# Shaping a nanobody around a deaminase helix

A glutamine juts from a helix near the start of our target, a bacterial CMP/dCMP-type deaminase domain-containing protein. The starting nanobody meets it with both CDR1 and CDR3, two of its three binding loops.

Target sequence: MISFDEMEQVAHQLISPTQLNKYIKYGHVGAVIQSKSGHIYTGINIDTACSMGFCAEHGAIAEMIKQGETRIIRMIAVNRHGNILPPCGRCREFISQIHPENIHAEVKVTQEKVLLLSELLPFDWKKQY

Starting nanobody: QVQLVESGGGLVQPGGSLRLSCAASGFTVSSVGMYWVRQAPGKGPEWLSHMNKNGIFIKYTDSVKGRFTISRDNAKNTLYLQMNSLKPDDTAVYYCVAMVITRLLLYYWGQGTQVTVSS

Here is the predicted structure of the unmutated complex.
């Protein structure tokens, strides 16, 4: 099991801003998730024309699911300037649907602060569904 | 086989400078995150500086910021630490460390080079 400081170092390695062509940019954000088994999964953002892009978290999660894992215990993302980025609302909802225990995942939201995913979804529509 | 060999340590007077080198073999220094770490007698390791694989992120711990500079030469597959304005508190064994990302984190350490700062 690795620390948030180690996860941040992994995320820094993912930063590789690239203009692939006139439609596609990627690598401005790096995300790291740690599964319940202690495995590390990583992702980068893909920005596109026509708003078809993916947040860095989506790539990491897609790889995790492909490997047969759904439980997340820790997650972090950083931008190209080294700033910690909390997950966007789409990513918060996405992770919460993958497994009910993911509401307990620890999310680093600033350099100083870690919150549970449940604290980032305080009026979860699924609980009232 | 992954190897990291540090060199350039030695005895230097306070205020002096040293340049440490870390020759890498078995991998390319631009393919992984690289670190400088030091360990003084009776103390835990101190992670001084980090350069990510593409060279975009460079970070320093506060105790060395402004005095130490990490750099690399990809053609020579070598990482460097330029140490200026050395103080007795900088006395330590200095290690080059490579961080390799798989499903787990792997760290490869060199054998270290001694730096001694004394008058």

That glutamine is the target's Gln13, and it shares its helix with Glu6, Gln9, Val10 and His12. Numbering runs sequentially along each chain, with no antibody scheme. All structures and binding effects here are computed, and none is measured. Each design edits the template, meaning the best design so far.

## The helix face, from Glu6 to Gln13

The first design puts aspartate in place of Tyr107, a CDR3 residue that hydrogen-bonds to the target's Glu6. It is a poorer predicted binder, with no reliable placement on the target. Repulsion between the two acidic side chains is a likely cause.

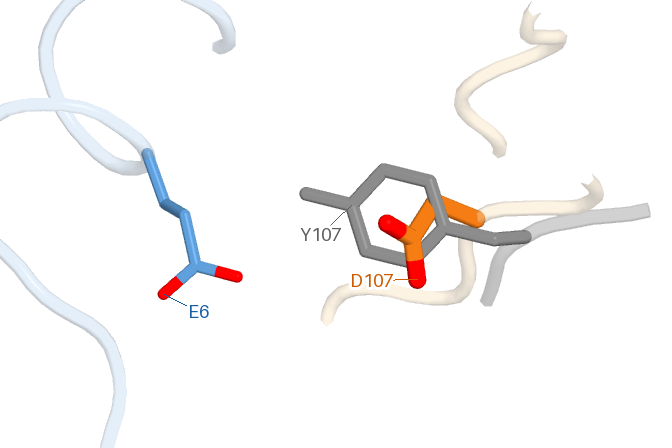
Aspartate (orange) in place of Tyr107 (gray), with the target's Glu6 in blue. Throughout, dashed lines are the polar contacts of just the one model drawn; the text follows the consensus of the predictions, so the two can differ.

Asparagine in place of Tyr107 changes the same partner of Glu6. Predicted binding is about the same, and the template stays. Asn107 makes no lasting contact, while the binder's Tyr35 and Trp47 gain contacts with the target's Gln9, and its Asn54 moves a hydrogen bond from the target's Ile15 to Ser16. The bond to Glu6 seems dispensable, which points to charge as aspartate's problem.

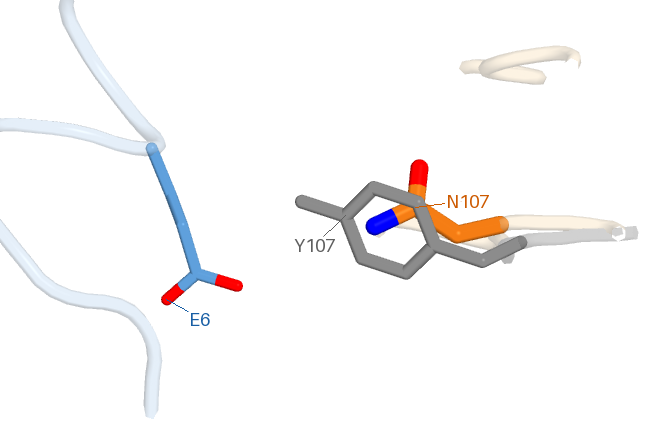
Asparagine in place of Tyr107, beside the target's Glu6.

In CDR1, valine goes in place of Gly33, whose backbone hydrogen-bonds to the target's Gln13. The result is a comparable predicted binder and is not kept. Valine rests against Gln13, and the backbone bond now comes from the binder's Lys53, apparently an even trade.

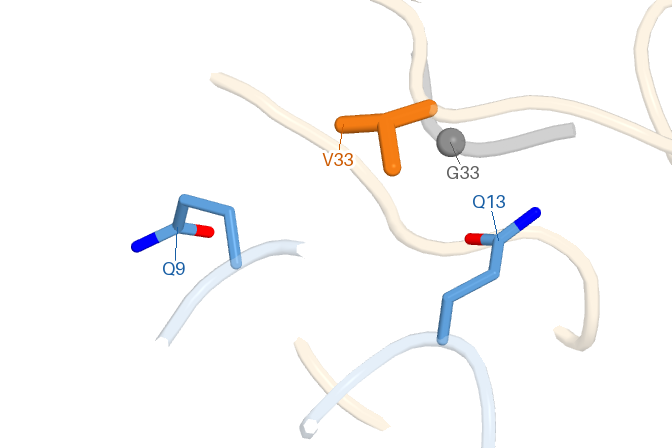
Valine in place of Gly33, with the target's Gln9 and Gln13.

Next comes tyrosine in place of Leu105, a CDR3 residue nestled among the target's Ile2, Glu6, Val10 and Ile40. This is a poorer predicted binder, without a dependable pose. The largely hydrophobic patch probably fits leucine better than a longer ring with a polar tip.

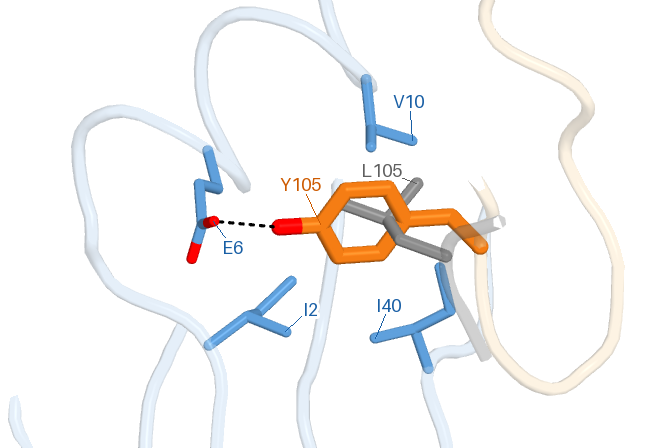
Tyrosine in place of Leu105, among the target's Ile2, Glu6, Val10 and Ile40.

## The Ile40 strand and the neighboring helix

Glycine in place of Thr102 edits a CDR3 residue that only grazes the target's Ile40. The design is a better predicted binder and becomes the template. Glycine makes just as little contact, but its neighbor Arg103 gains a further hydrogen bond to the Ile40 backbone. Glycine's flexibility may let the loop settle against the strand.

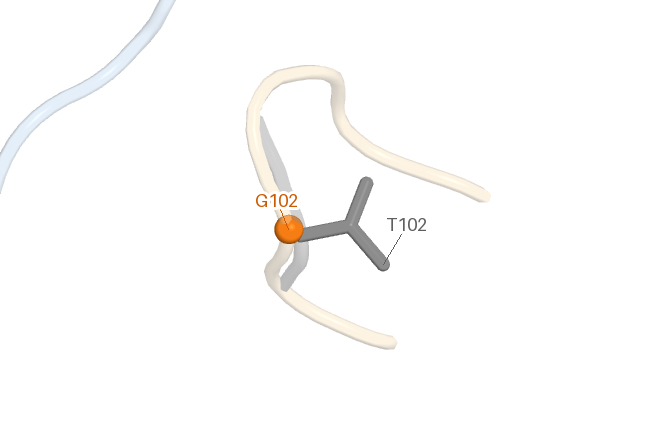
Glycine in place of Thr102, with no target residue near enough to draw.

Leucine in place of Gly102 returns a side chain to that spot at the fringe of Ile40. This makes a far poorer predicted binder, with no trustworthy pose. The loop may lack room for leucine, or need a backbone shape that favors glycine.

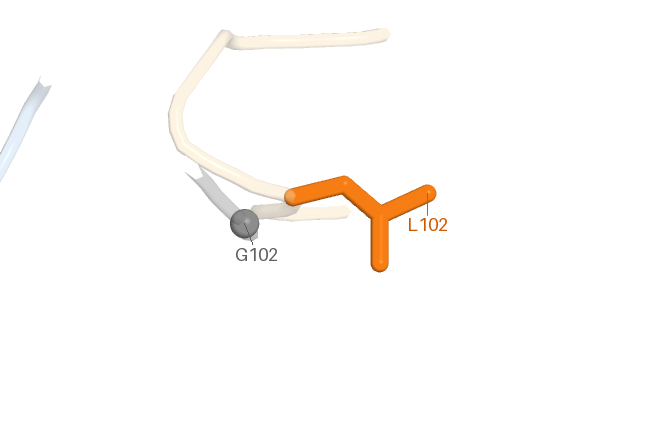
Leucine in place of Gly102, with no target residue in drawing range.

Another design has arginine in place of Leu105, which in this template touches the target's Ile2, Val10 and Ile40. It is a far poorer predicted binder and cannot be placed reliably. Burying a charge among those hydrophobic side chains is probably costly.

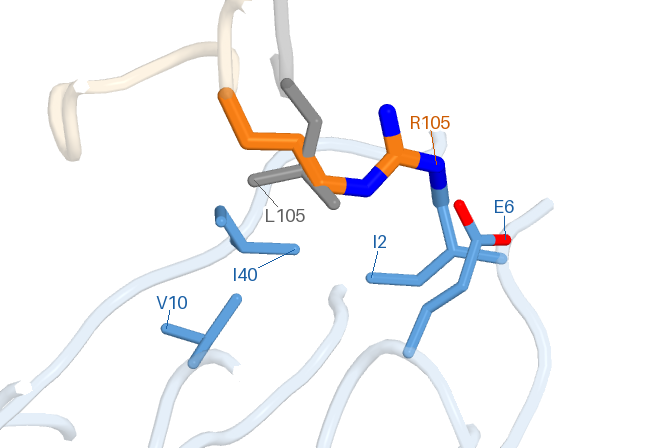
Arginine in place of Leu105, with the target's Ile2, Glu6, Val10 and Ile40.

Four edits arrive together: phenylalanine in place of Gly33, tyrosine in place of Lys53, glycine in place of Asn54 and asparagine in place of Tyr107. In the template, Gly33 bonds to the target's Gln13 and Lys53 brushes it, while Asn54 and Tyr107 bond to the target's Ile15 backbone and Glu6, respectively. The combination is a far poorer predicted binder with no settled pose. Phenylalanine might crowd the helix, but no single edit can be blamed.

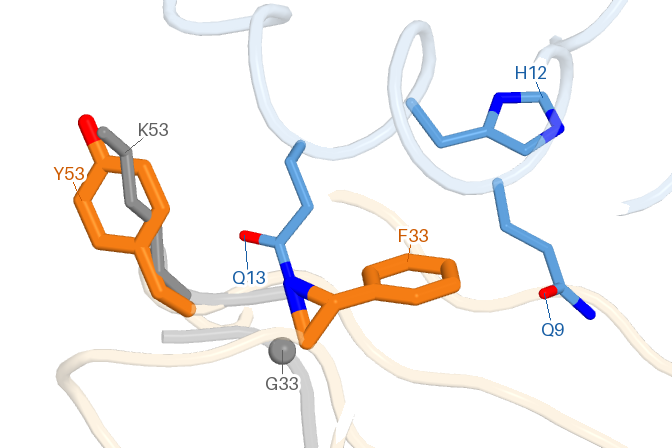
Phenylalanine in place of Gly33 and tyrosine in place of Lys53, with the target's Gln9, His12 and Gln13.

Back in CDR3, isoleucine goes in place of Gly102, which scarcely reaches the target's Ile40. The outcome is a far poorer predicted binder whose placement is uncertain. Isoleucine branches close to the backbone, so it plausibly restricts a turn that glycine makes easily.

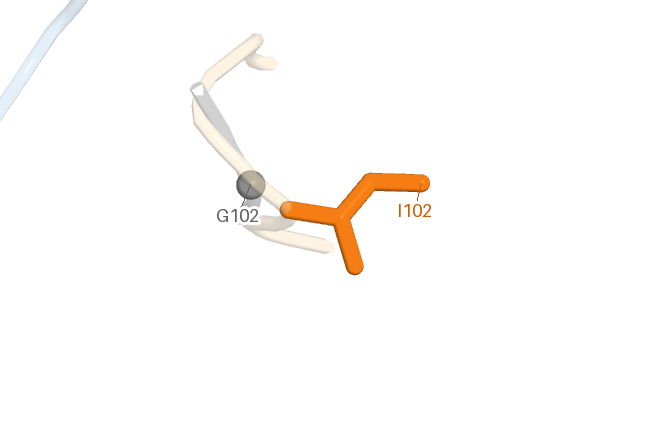
Isoleucine in place of Gly102, with no target residue close enough to show.

## Around His12 and along CDR3

Threonine in place of Asn52 changes a CDR2 residue that lies against the target's His12 and Gln13 and hydrogen-bonds to the His12 backbone. This is a better predicted binder, and the edit is carried forward. Threonine keeps the packing but loses the hydrogen bond, so the contacts do not explain the gain. Its compact, branched shape may simply fit better.

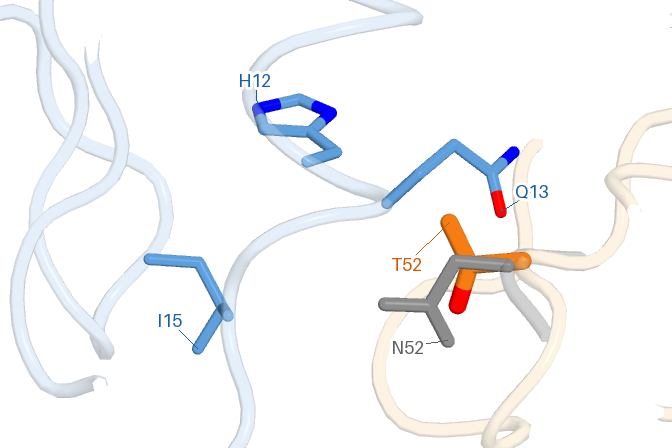
Threonine in place of Asn52, with the target's His12, Gln13 and Ile15.

Histidine in place of Gly102 revisits the glancing contact with the target's Ile40. The design is a far poorer predicted binder. Histidine finds no stable partner, and the binder's Arg103 loses its added bond to the Ile40 backbone while gaining contact with the target's Gln67. This supports the idea that position 102 acts by positioning its neighbor.

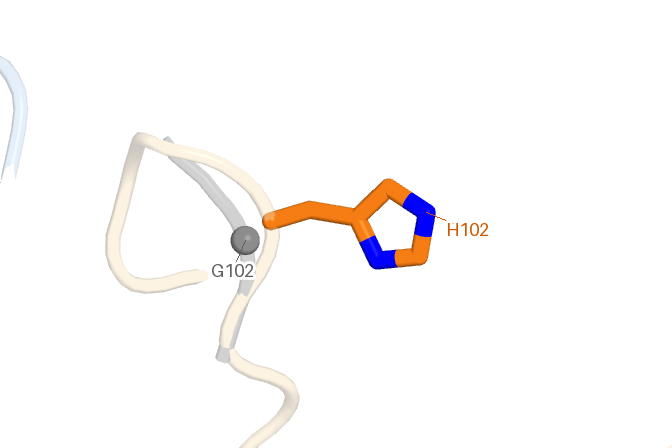
Histidine in place of Gly102, with no target residue near enough to appear.

The next design combines arginine in place of Tyr35, serine in place of Thr52, threonine in place of Phe57 and glutamate in place of Gly102. Tyr35 bonds to the target's Gln9, Thr52 touches its His12 and Gln13, and Gly102 skims its Ile40. Phe57 covers the target's His12, Ile15 and the loop from Arg80 to Gly82. The result is a far poorer predicted binder, lacking a credible pose. Losing Gly102 could be enough, though the other edits may contribute.

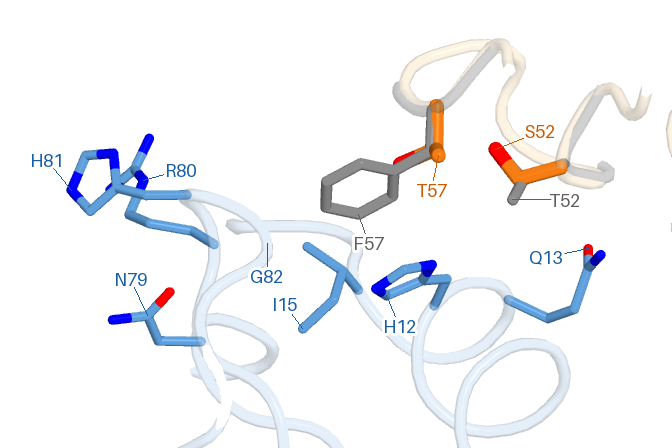
Threonine in place of Phe57 and serine in place of Thr52, laid onto the earlier design's pose near target residues including His12, Gln13, Ile15 and His81.

## Gln13 and the surrounding surface

Tyrosine goes in place of Lys53, whose backbone now hydrogen-bonds to the target's Gln13. Predicted binding is essentially unchanged, so lysine stays. Tyrosine preserves the bond and adds packing against Gln13, which seems to be worth little by itself.

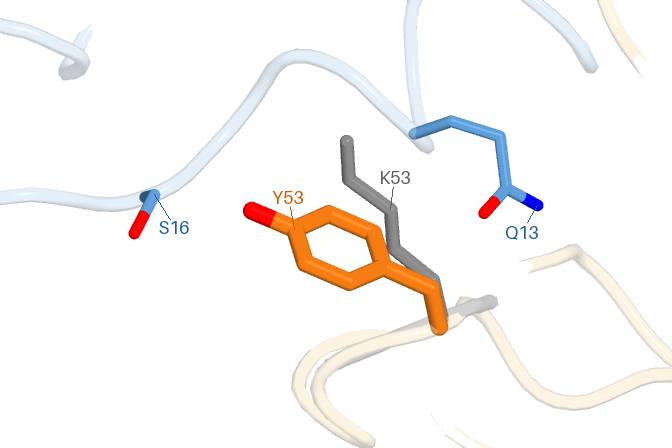
Tyrosine in place of Lys53, with the target's Gln13 and Ser16.

Another combination puts phenylalanine in place of Val29, glutamate in place of Ser31, phenylalanine in place of Tyr35 and histidine in place of Lys53. Val29 and Ser31 have no lasting target contact, Tyr35 touches and bonds to the target's Gln9, and Lys53 has its backbone bond to Gln13. Together the edits give a better predicted binder, and all four enter the template.

His53 keeps that backbone bond, lies against Gln13 and adds hydrogen bonds to its side chain and backbone. The backbone of Glu31 bonds to Gln13 too. Phe35 still touches Gln9 without a hydrogen bond, Phe29 has no steady partner, and the binder's Met99 loses contact with Gln13. The richer network around Gln13 is a plausible reason for the gain, but no edit is isolated.

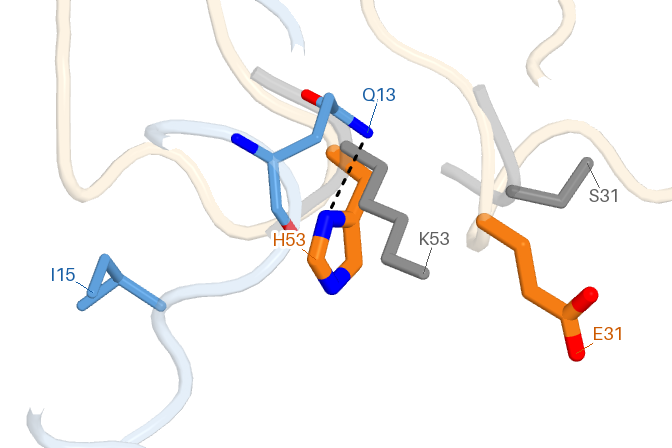
Histidine in place of Lys53 and glutamate in place of Ser31, with the target's Gln13 and Ile15.

Tyrosine in place of Phe35 then comes with valine in place of Thr52, serine in place of Asn54 and glutamate in place of Tyr107. Phe35 touches the target's Gln9 and Thr52 its His12 and Gln13, while Asn54 and Tyr107 bond to its Ile15 backbone and Glu6. This design is a far poorer predicted binder, with no dependable placement. An acid near Glu6 recalls the earlier aspartate, although the four effects cannot be separated.

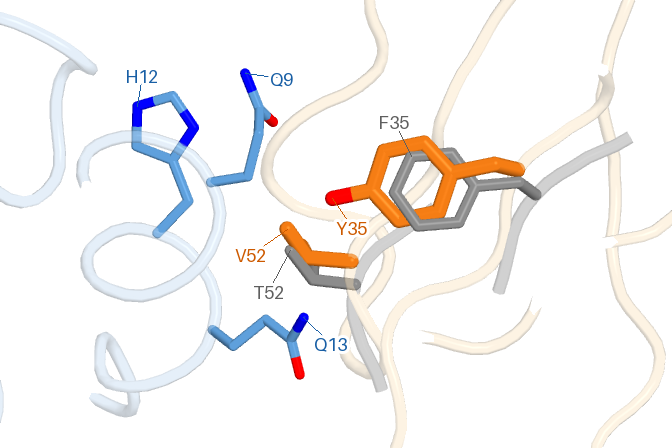
Valine in place of Thr52 and tyrosine in place of Phe35, with the target's Gln9, His12 and Gln13.

Alanine in place of Thr52 shortens the side chain lying against the target's His12 and Gln13. A far poorer predicted binder results. Alanine hardly reaches either residue, and the binder's Glu31, Ile56 and Phe57 lose contacts with the target's Gln13, Ile15 and His81, respectively. Threonine's bulk may help seat the surrounding loops.

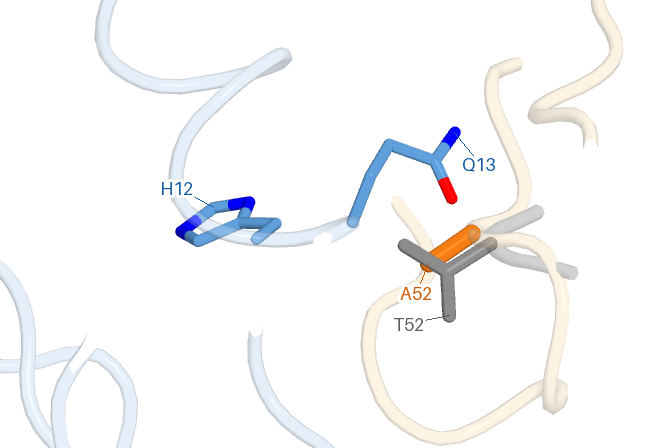
Alanine in place of Thr52, beside the target's His12 and Gln13.

A further design has glutamine in place of Val32, serine in place of His50, leucine in place of Arg103 and tryptophan in place of Leu105. Val32 grazes the target's Gln13, His50 touches its Gln9, and Leu105 fills the hydrophobic patch. Arg103 lies along the target's His39 and Tyr41, bonds to the Ile40 backbone and forms a salt bridge with Glu63. This is a far poorer predicted binder, with no reliable pose. The lost charge pair and an overfilled patch are both reasonable suspects.

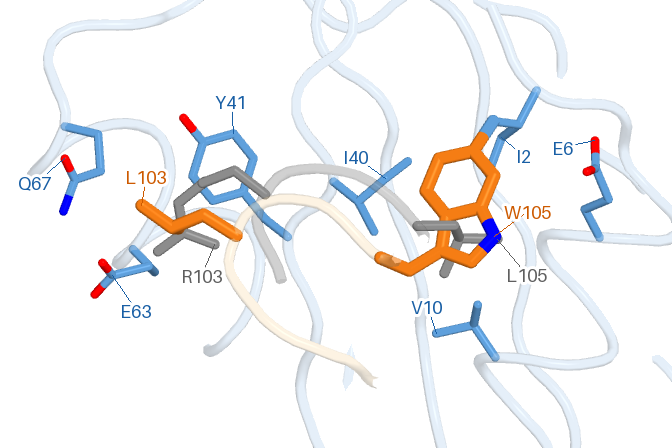
Leucine in place of Arg103 and tryptophan in place of Leu105, with target residues including Val10, Ile40, Tyr41 and Glu63.

Leucine in place of Ile56 reshapes a CDR2 side chain touching the target's Ile15. It is about as good a predicted binder, and the template stays. Leucine keeps that contact while the binder's Phe57 loses touch with the target's His81, suggesting some tolerance at this edge.

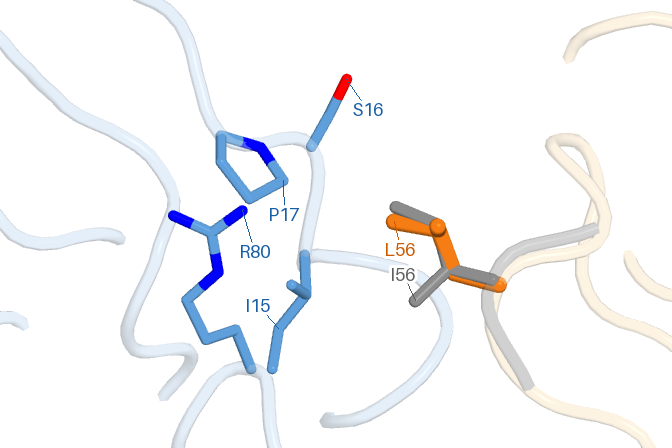
Leucine in place of Ile56, with the target's Ile15, Ser16, Pro17 and Arg80.

## The whole interface

The best design carries Phe29, Glu31, Phe35, Thr52, His53 and Gly102. It is a far better predicted binder than the starting nanobody, and its interface is modelled with confidence.

Its sequence: QVQLVESGGGLVQPGGSLRLSCAASGFTFSEVGMFWVRQAPGKGPEWLSHMTHNGIFIKYTDSVKGRFTISRDNAKNTLYLQMNSLKPDDTAVYYCVAMVIGRLLLYYWGQGTQVTVSS

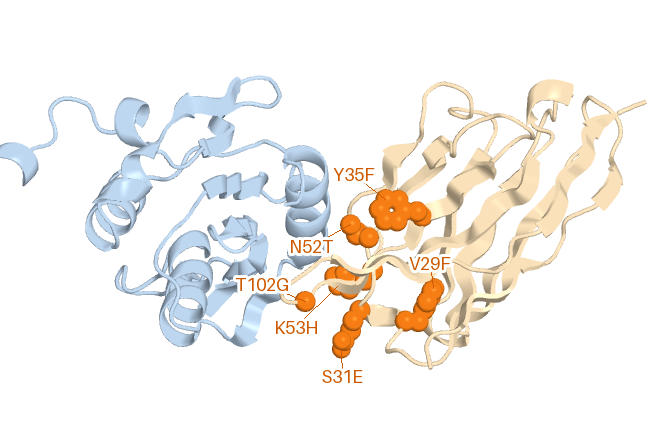
The final complex, with the target pale blue, the binder pale orange and side chains that differ from the start as orange spheres.

Along the target's helix, the predictions favor hydrogen bonds around Gln13, supplied here by the binder's His53 and Glu31 backbone, though those edits are only tested within a group. Threonine suits binder position 52 better than asparagine or alanine. The binder's Phe35, His50, Met99 and Ile101 cover the helix face, and its aromatic Phe57 reaches the adjoining target loops, but none of these is tested alone.

In CDR3, the predictions favor glycine at 102 and a medium-sized hydrophobic leucine at 105, with Arg103 pairing with the target's Ile40 backbone and Glu63. They argue against bulky side chains at 102, tyrosine or arginine at 105, and a negative charge at 107 beside the target's Glu6.